The chemical problem at this site is to cover hydrocarbon and aromatic surface while still satisfying the polar and charged groups mixed in with it. The target is an MgtE intracellular N domain-containing protein from Ectothiorhodospiraceae, and the binder is a helical miniprotein of 90 residues. All structures and outcomes here are model predictions, untested by experiment.

Target sequence: MTELMNNTATTLDTAANDAVHALPWTDGALETVNTAVRMGEYGAARLRFLKLAEQSQIRVLQHIPQKEAIRLAGGLPPYTVARLFEQLPRPLGRAIIQALPEVKRQGVVVILNHRRSHAPRQQAMG

Starting binder: SIEKDIKEFIKELDFDDREGLINKFIDLVMLVLEDYRNKLSKEALFNYAKFAFNLAKKEAKKRNKEIEEEFEEKEEDFYDLIKKLLKNYQ

A model of the two together, with the target as the first chain:
């Protein structure tokens, strides 16, 4: 009977942990960052965020409330912010950039202008 | 020193994880240059960005030709970007 109890306890613990970590596509990555954001741990949230694939980064910023997305993005490297701005919905991207400290915002603008110059299909606005 | 900081961050790059490697490299260079923006001239900062790029390319060559080729394809674009960024420094 000891074997039965031992196997049951081990299976339950392993299955619960594996199910959380083995979520096949999006909930695990999003939940890891969202949990840190909800706890106000933005340093940890940014470290987790920076490890995500770019598509997941975009999804996180669109999924969490805008105030928290702005705060999360405010501590990211300017090259990351620029790349994300190009793919985010315009209102969110503008809100993020406008909330940046002046020096960091200037760096993001330089990067965005550089990337536009090297993307020929985009230069119709002038 | 900026040279030591550059060598250390390049050791931390995961050259076996190719997705986003170039973007992460650029992010790290910009963080280091920002730390030294008021301590070094623009010319020195550019030269250290070149040093970082060449060191990363050398490390990529040791591991995988495809990764090395990606750095080579981005080299001129990287230098152009750094020059533009440095114009906004003092």
């Amino acid at each position: 009977m000891t074997e039965l109890m031992n196997n049951t306890a081990t299976t339950l613990d392993t299955a619960a942990n594996d199910a959380v970590h083995a979520l096949p596509w999006t909930d695990g990555a999003l939940e890891t960052v969202n949990t840190a954001v909800r706890m106000g741990e933005y340093g940890a949230a940014r470290l987790r965020f920076l490890k995500l694939a770019e598509q997941s980064q975009i999804r996180v910023l669109q999924h969490i409330p805008q105030k928290e997305a702005i705060r999360l993005a405010g501590g990211l490297p300017p090259y990351t912010v620029a790349r994300l701005f190009e793919q985010l919905p315009r209102p969110l991207g503008r809100a993020i950039i406008q909330a940046l400290p002046e020096v960091k915002r200037q760096g993001v603008v330089v990067i965005l202008n550089h990337r536009r110059s090297h993307a020929p299909r985009q230069q119709a606005m002038g | 020193s900026i040279e030591k900081d550059i060598k250390e961050f390049i050791k931390e790059l995961d050259f076996d994880d190719r997705e986003g490697l170039i973007n992460k490299f650029i992010d790290l260079v910009m963080l280091v240059l920002e730390d030294y923006r008021n301590k070094l001239s623009k010319e020195a900062l550019f030269n250290y960005a070149k040093f970082a790029f060449n060191l990363a390319k050398k490390e990529a060559k040791k591991r995988n030709k495809e990764i090395e080729e990606e750095f080579e394809e981005k080299e001129e674009d990287f230098y152009d970007l750094i020059k533009k960024l440095l114009k906004n420094y003092q």

The starting binder meets the target with helices 2 and 4. Each trial edits the baseline, the best binder so far, and is compared with it.

Problem 1. What does Asn88Ile, in binder helix 4, do?

Solution. It is predicted to be beneficial. Asn88 only grazes the target's Gln106 and Val110, whereas isoleucine rests against both, probably because a hydrocarbon suits valine better than an amide does. Ile88 joins the baseline.

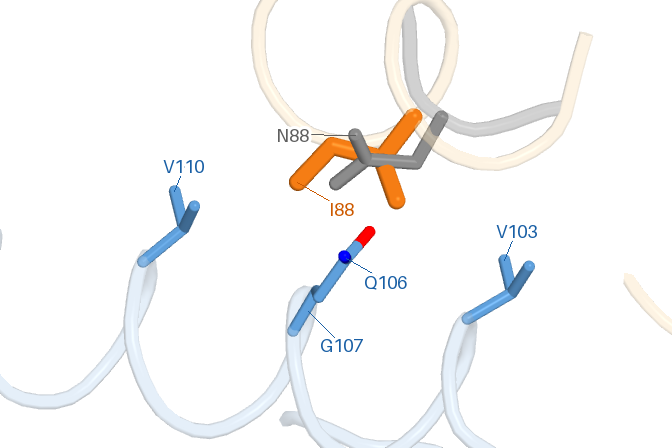
Asn88Ile near target Gln106 and Val110, with the old binder overlaid on the new pose, the old side chain gray, the new orange and target residues blue. The close-ups each come from a single predicted structure, whose polar contacts are dashed; the description keeps to bonds found in a majority of the models.

Problem 2. How does Leu85Ala, in the same helix, fare?

Solution. It ranks far lower. Leu85 covers the target's Gly107 and Ile111, and with alanine no reliable pose emerges. A methyl group is probably too short to reach that surface.

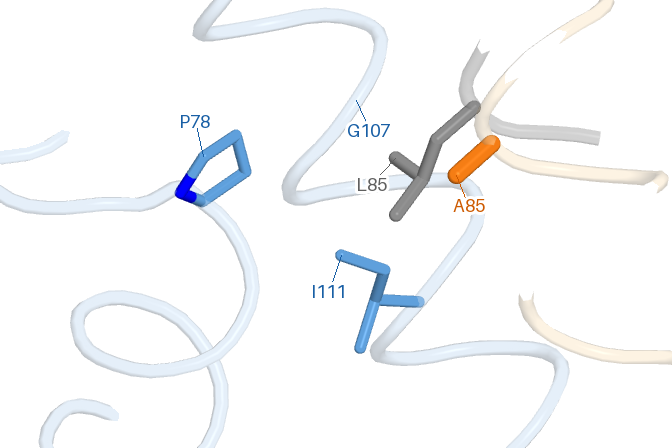
Leu85Ala with target Pro78, Gly107 and Ile111.

Problem 3. What follows from Asp27Pro in helix 2?

Solution. The edit is predicted to be neutral and is not kept. Asp27 hydrogen-bonds to target Thr80 and forms a salt bridge with Arg83. Proline gives these up and lies against target Pro77 and Tyr79, while binder Asn23 gains a hydrogen bond to Arg83, which may compensate.

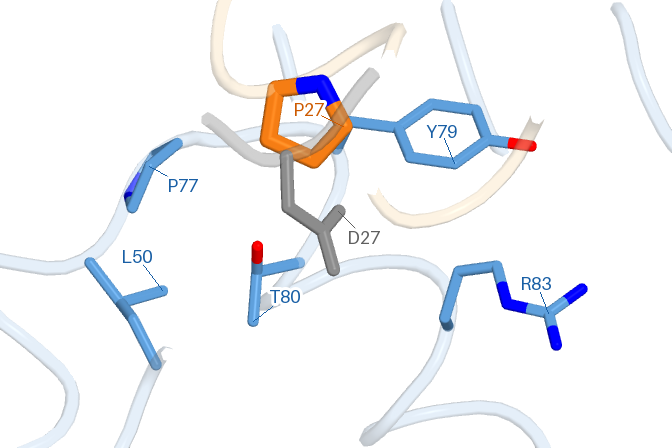
Asp27Pro with target Pro77, Tyr79, Thr80 and Arg83.

Problem 4. How does Lys84His, in helix 4, compare?

Solution. It is expected to reduce affinity. Lys84 lies along target Val110 and hydrogen-bonds to His114; the variant has no dependable pose. The shorter, stiffer histidine may be unable to do both jobs.

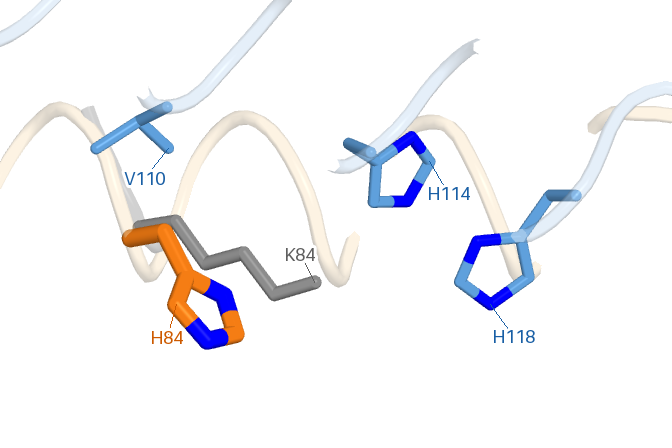
Lys84His with target Val110 and His114.

Problem 5. What does lengthening an acid in helix 4, Asp80Glu, do?

Solution. The rank is essentially unchanged. Asp80 just brushes target His114, while glutamate sits against it and hydrogen-bonds to His118. The added contacts bring no clear gain, and Asp80 stays.

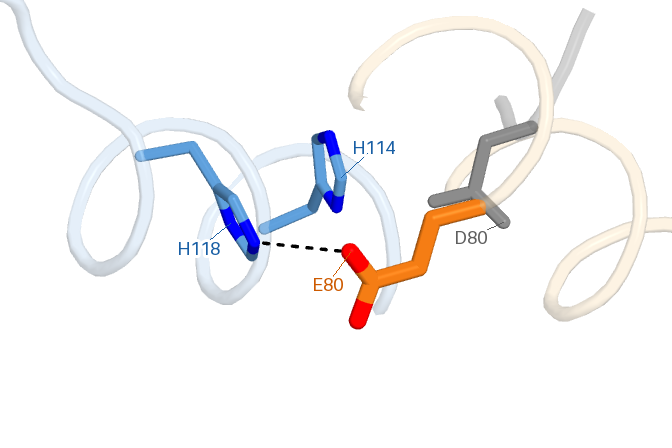
Asp80Glu with target His114 and His118.

Problem 6. What is the effect of Leu81Phe in helix 4?

Solution. It is predicted to be strongly deleterious. Leu81 nestles among the target's Tyr79, Ile111 and His114, and phenylalanine yields no reliable pose. The rigid ring may not fit this space.

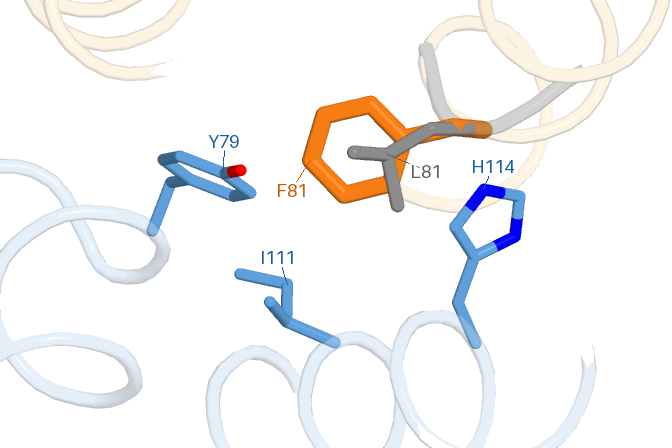
Leu81Phe with target Tyr79, Ile111 and His114.

Problem 7. How does Asp77Glu, in helix 4, fare?

Solution. It is predicted to be neutral, so Asp77 remains. Glutamate loses aspartate's hydrogen bond to target His114 but touches both His114 and His118, and binder Asp27 gains contact with target Leu50. The changes seem to balance.

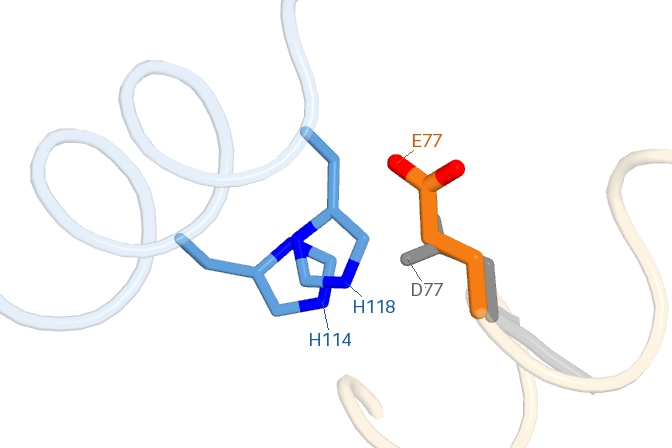
Asp77Glu with target His114 and His118.

Problem 8. What happens with Leu81Ala?

Solution. Predicted binding is much weaker. The model cannot place the binder with confidence, and alanine presumably leaves a gap where leucine meets target Tyr79, Ile111 and His114.

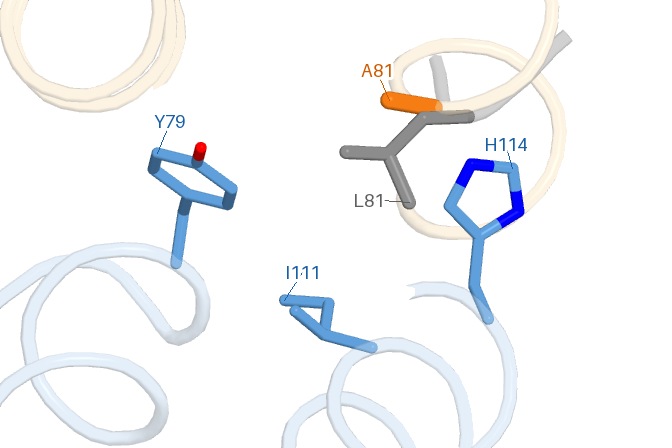
Leu81Ala overlaid on the earlier design's pose, with target Tyr79, Ile111 and His114.

Problem 9. What do Met30Phe in helix 2 and Phe51Leu in helix 3 do together?

Solution. The pair is expected to enhance affinity greatly, and both enter the baseline. Met30 rests on target Tyr79, while Phe30 also reaches Ile111, plausibly covering this hydrophobic patch better. Binder position 51 makes no lasting target contact either way, but could affect the fold, so neither edit can take sole credit.

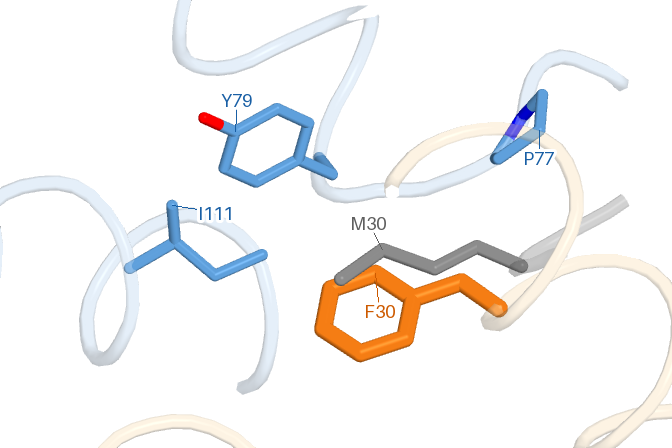
Met30Phe with target Pro77, Tyr79 and Ile111.

Problem 10. How does swapping isomers, Leu81Ile, turn out?

Solution. It ranks far lower. Isoleucine keeps leucine's contact with target His114 but loses Tyr79 and Ile111. The two side chains are the same size, so the position of the branch appears to matter.

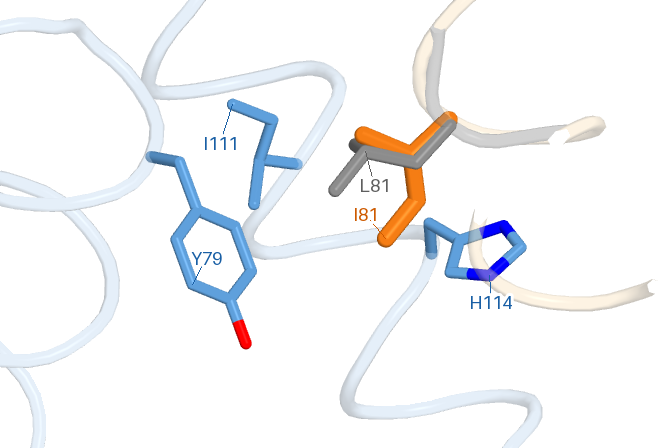
Leu81Ile with target Tyr79, Ile111 and His114, the old binder overlaid on the new pose.

Problem 11. What comes of combining Asp77Asn with Lys84His?

Solution. The combination is predicted to impair binding. Asn77 retains a hydrogen bond to target His114, and binder Asp80 gains one. His84, however, loses lysine's bond to His114 and only skims Val110. Lys84His alone ranks lower on an earlier baseline, making it the likelier cause.

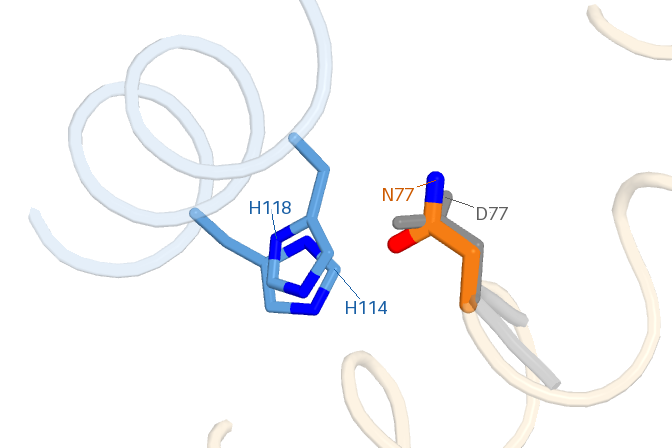
Asp77Asn with target His114 and His118.

Problem 12. How do Lys24Ile and Phe30Met, both in helix 2, fare?

Solution. Together they are predicted to be highly deleterious, and no trustworthy pose results. Lys24, though near the like-charged target Arg83, hydrogen-bonds to the target backbone at Leu50 and Leu52, which isoleucine's side chain cannot do. Phe30Met removes the ring from target Tyr79 and Ile111. Either loss could be responsible.

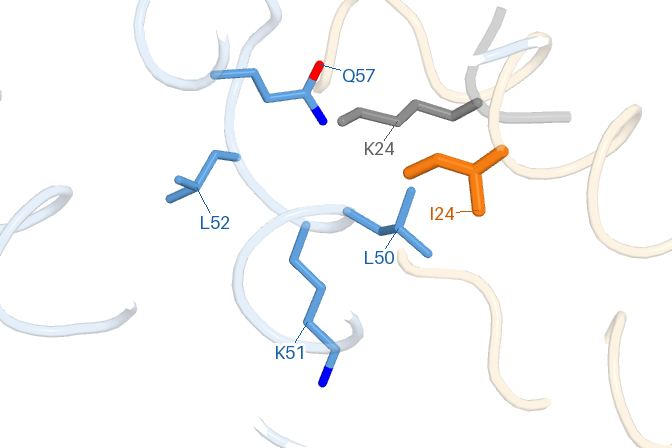
Lys24Ile with target Leu50, Lys51 and Leu52.

Problem 13. What is the effect of Leu81Ile with Ile88Lys?

Solution. The variant is predicted to bind far more weakly and has no settled pose. Leu81Ile alone is already very costly. Lysine also puts a charge where Ile88 meets target Gln106 and Val110, but its share of the loss is unknown.

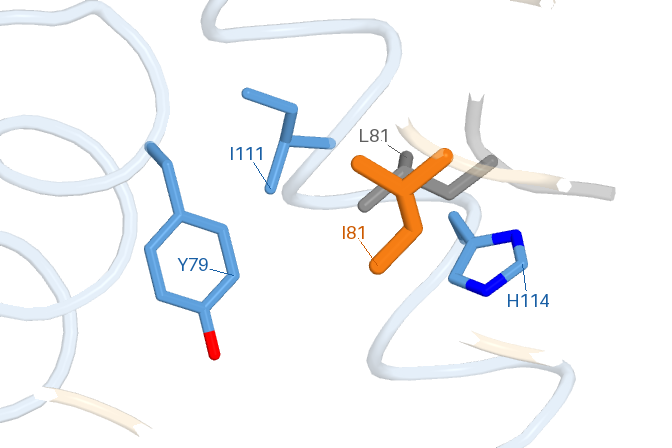
Leu81Ile with target Tyr79, Ile111 and His114.

Problem 14. How does Phe30Leu with Asp77Glu compare?

Solution. It ranks much lower. Leu30 keeps target Tyr79 but no longer reaches Ile111, and Glu77 gives up the hydrogen bond to His114. Since Asp77Glu is neutral on an earlier baseline, the lost ring is the more probable cause.

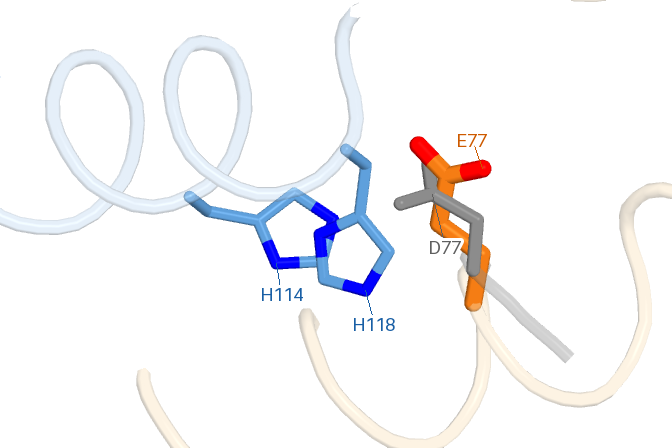
Asp77Glu with target His114 and His118.

Problem 15. What do Leu81Tyr and Leu85Ala do together?

Solution. They are expected to reduce affinity sharply, and the pose becomes uncertain. Tyrosine may crowd Leu81's place among target Tyr79, Ile111 and His114, while alanine likely uncovers Gly107, Val110 and Ile111. Leu85Ala is very costly alone, so tyrosine's effect cannot be separated.

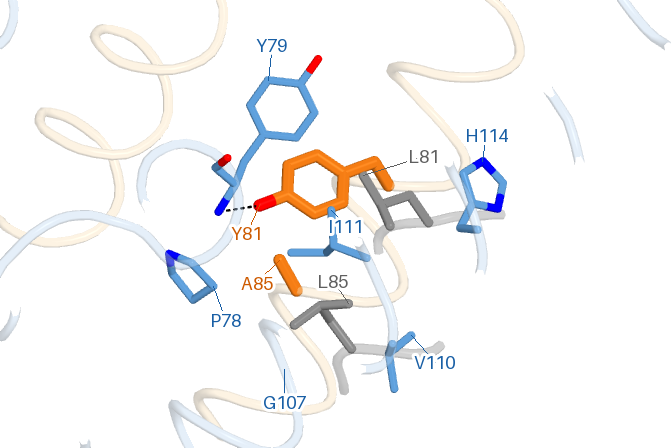
Leu81Tyr and Leu85Ala with target Tyr79, Gly107, Val110, Ile111 and His114.

Problem 16. What does Leu85Tyr do?

Solution. It is predicted to improve binding greatly, and Tyr85 joins the baseline. Tyrosine keeps leucine's contacts with target Gly107 and Ile111 and trades Val110 for Pro78, which binder Glu34 now touches too. Glycine has no side chain, so it probably leaves room for a broad ring that can also reach the proline.

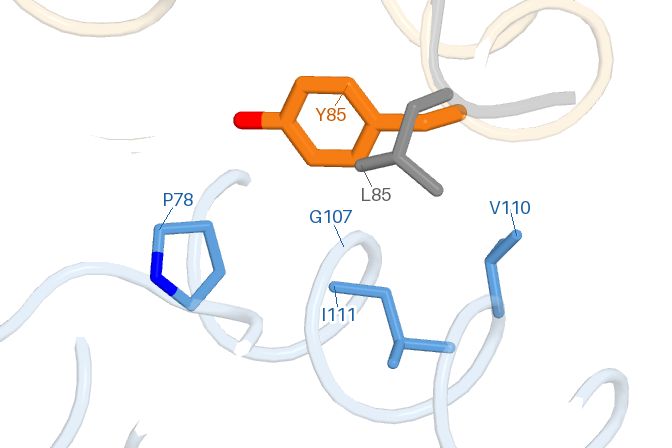
Leu85Tyr with target Pro78, Gly107, Val110 and Ile111.

Problem 17. How does Leu81Glu fare?

Solution. It ranks far lower, with no reliable pose. Glutamate would put a charge where leucine meets target Tyr79, Ile111 and His114, and shielding that charge from water is probably costly.

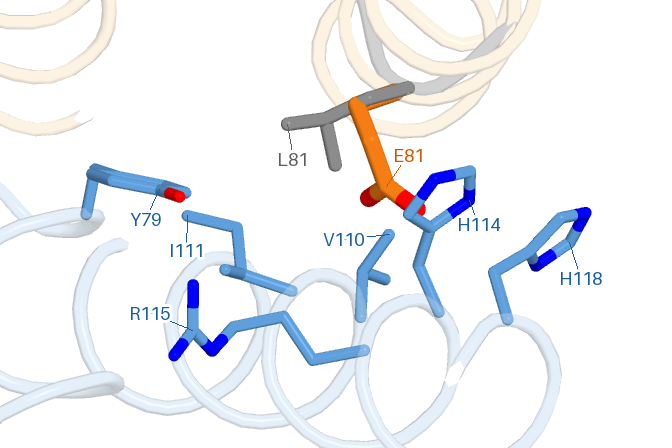
Leu81Glu overlaid on the earlier design's pose, with target Tyr79, Ile111, His114 and Arg115.

The best design overall comes from trial 16 and carries Met30Phe, Phe51Leu, Leu85Tyr and Asn88Ile. It ranks far higher than the start, and its interface is predicted with confidence.

Final binder: SIEKDIKEFIKELDFDDREGLINKFIDLVFLVLEDYRNKLSKEALFNYAKLAFNLAKKEAKKRNKEIEEEFEEKEEDFYDLIKKYLKIYQ

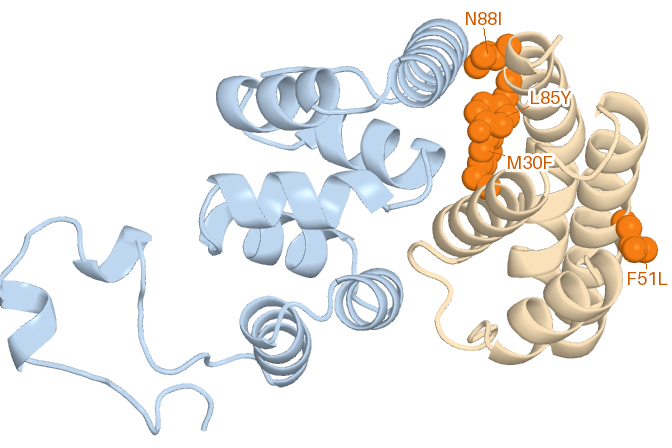
The final complex, with the target pale blue, the binder pale orange and side chains that differ from the start as orange spheres.

The predictions favor close hydrophobic cover of the target's Pro78, Tyr79, Gly107, Val110 and Ile111. On the binder, that means leucine at 81, tyrosine at 85, isoleucine at 88 and probably phenylalanine at 30, which is only tested alongside other edits. Around this core, they favor Lys84 bonding to target His114 and, less certainly, Lys24 bonding to the target backbone. The acids at binder positions 27, 77 and 80 tolerate the single edits tried, without gain. The changes to avoid are alanine at 85, histidine at 84, and a smaller, aromatic, differently branched or charged residue in place of Leu81.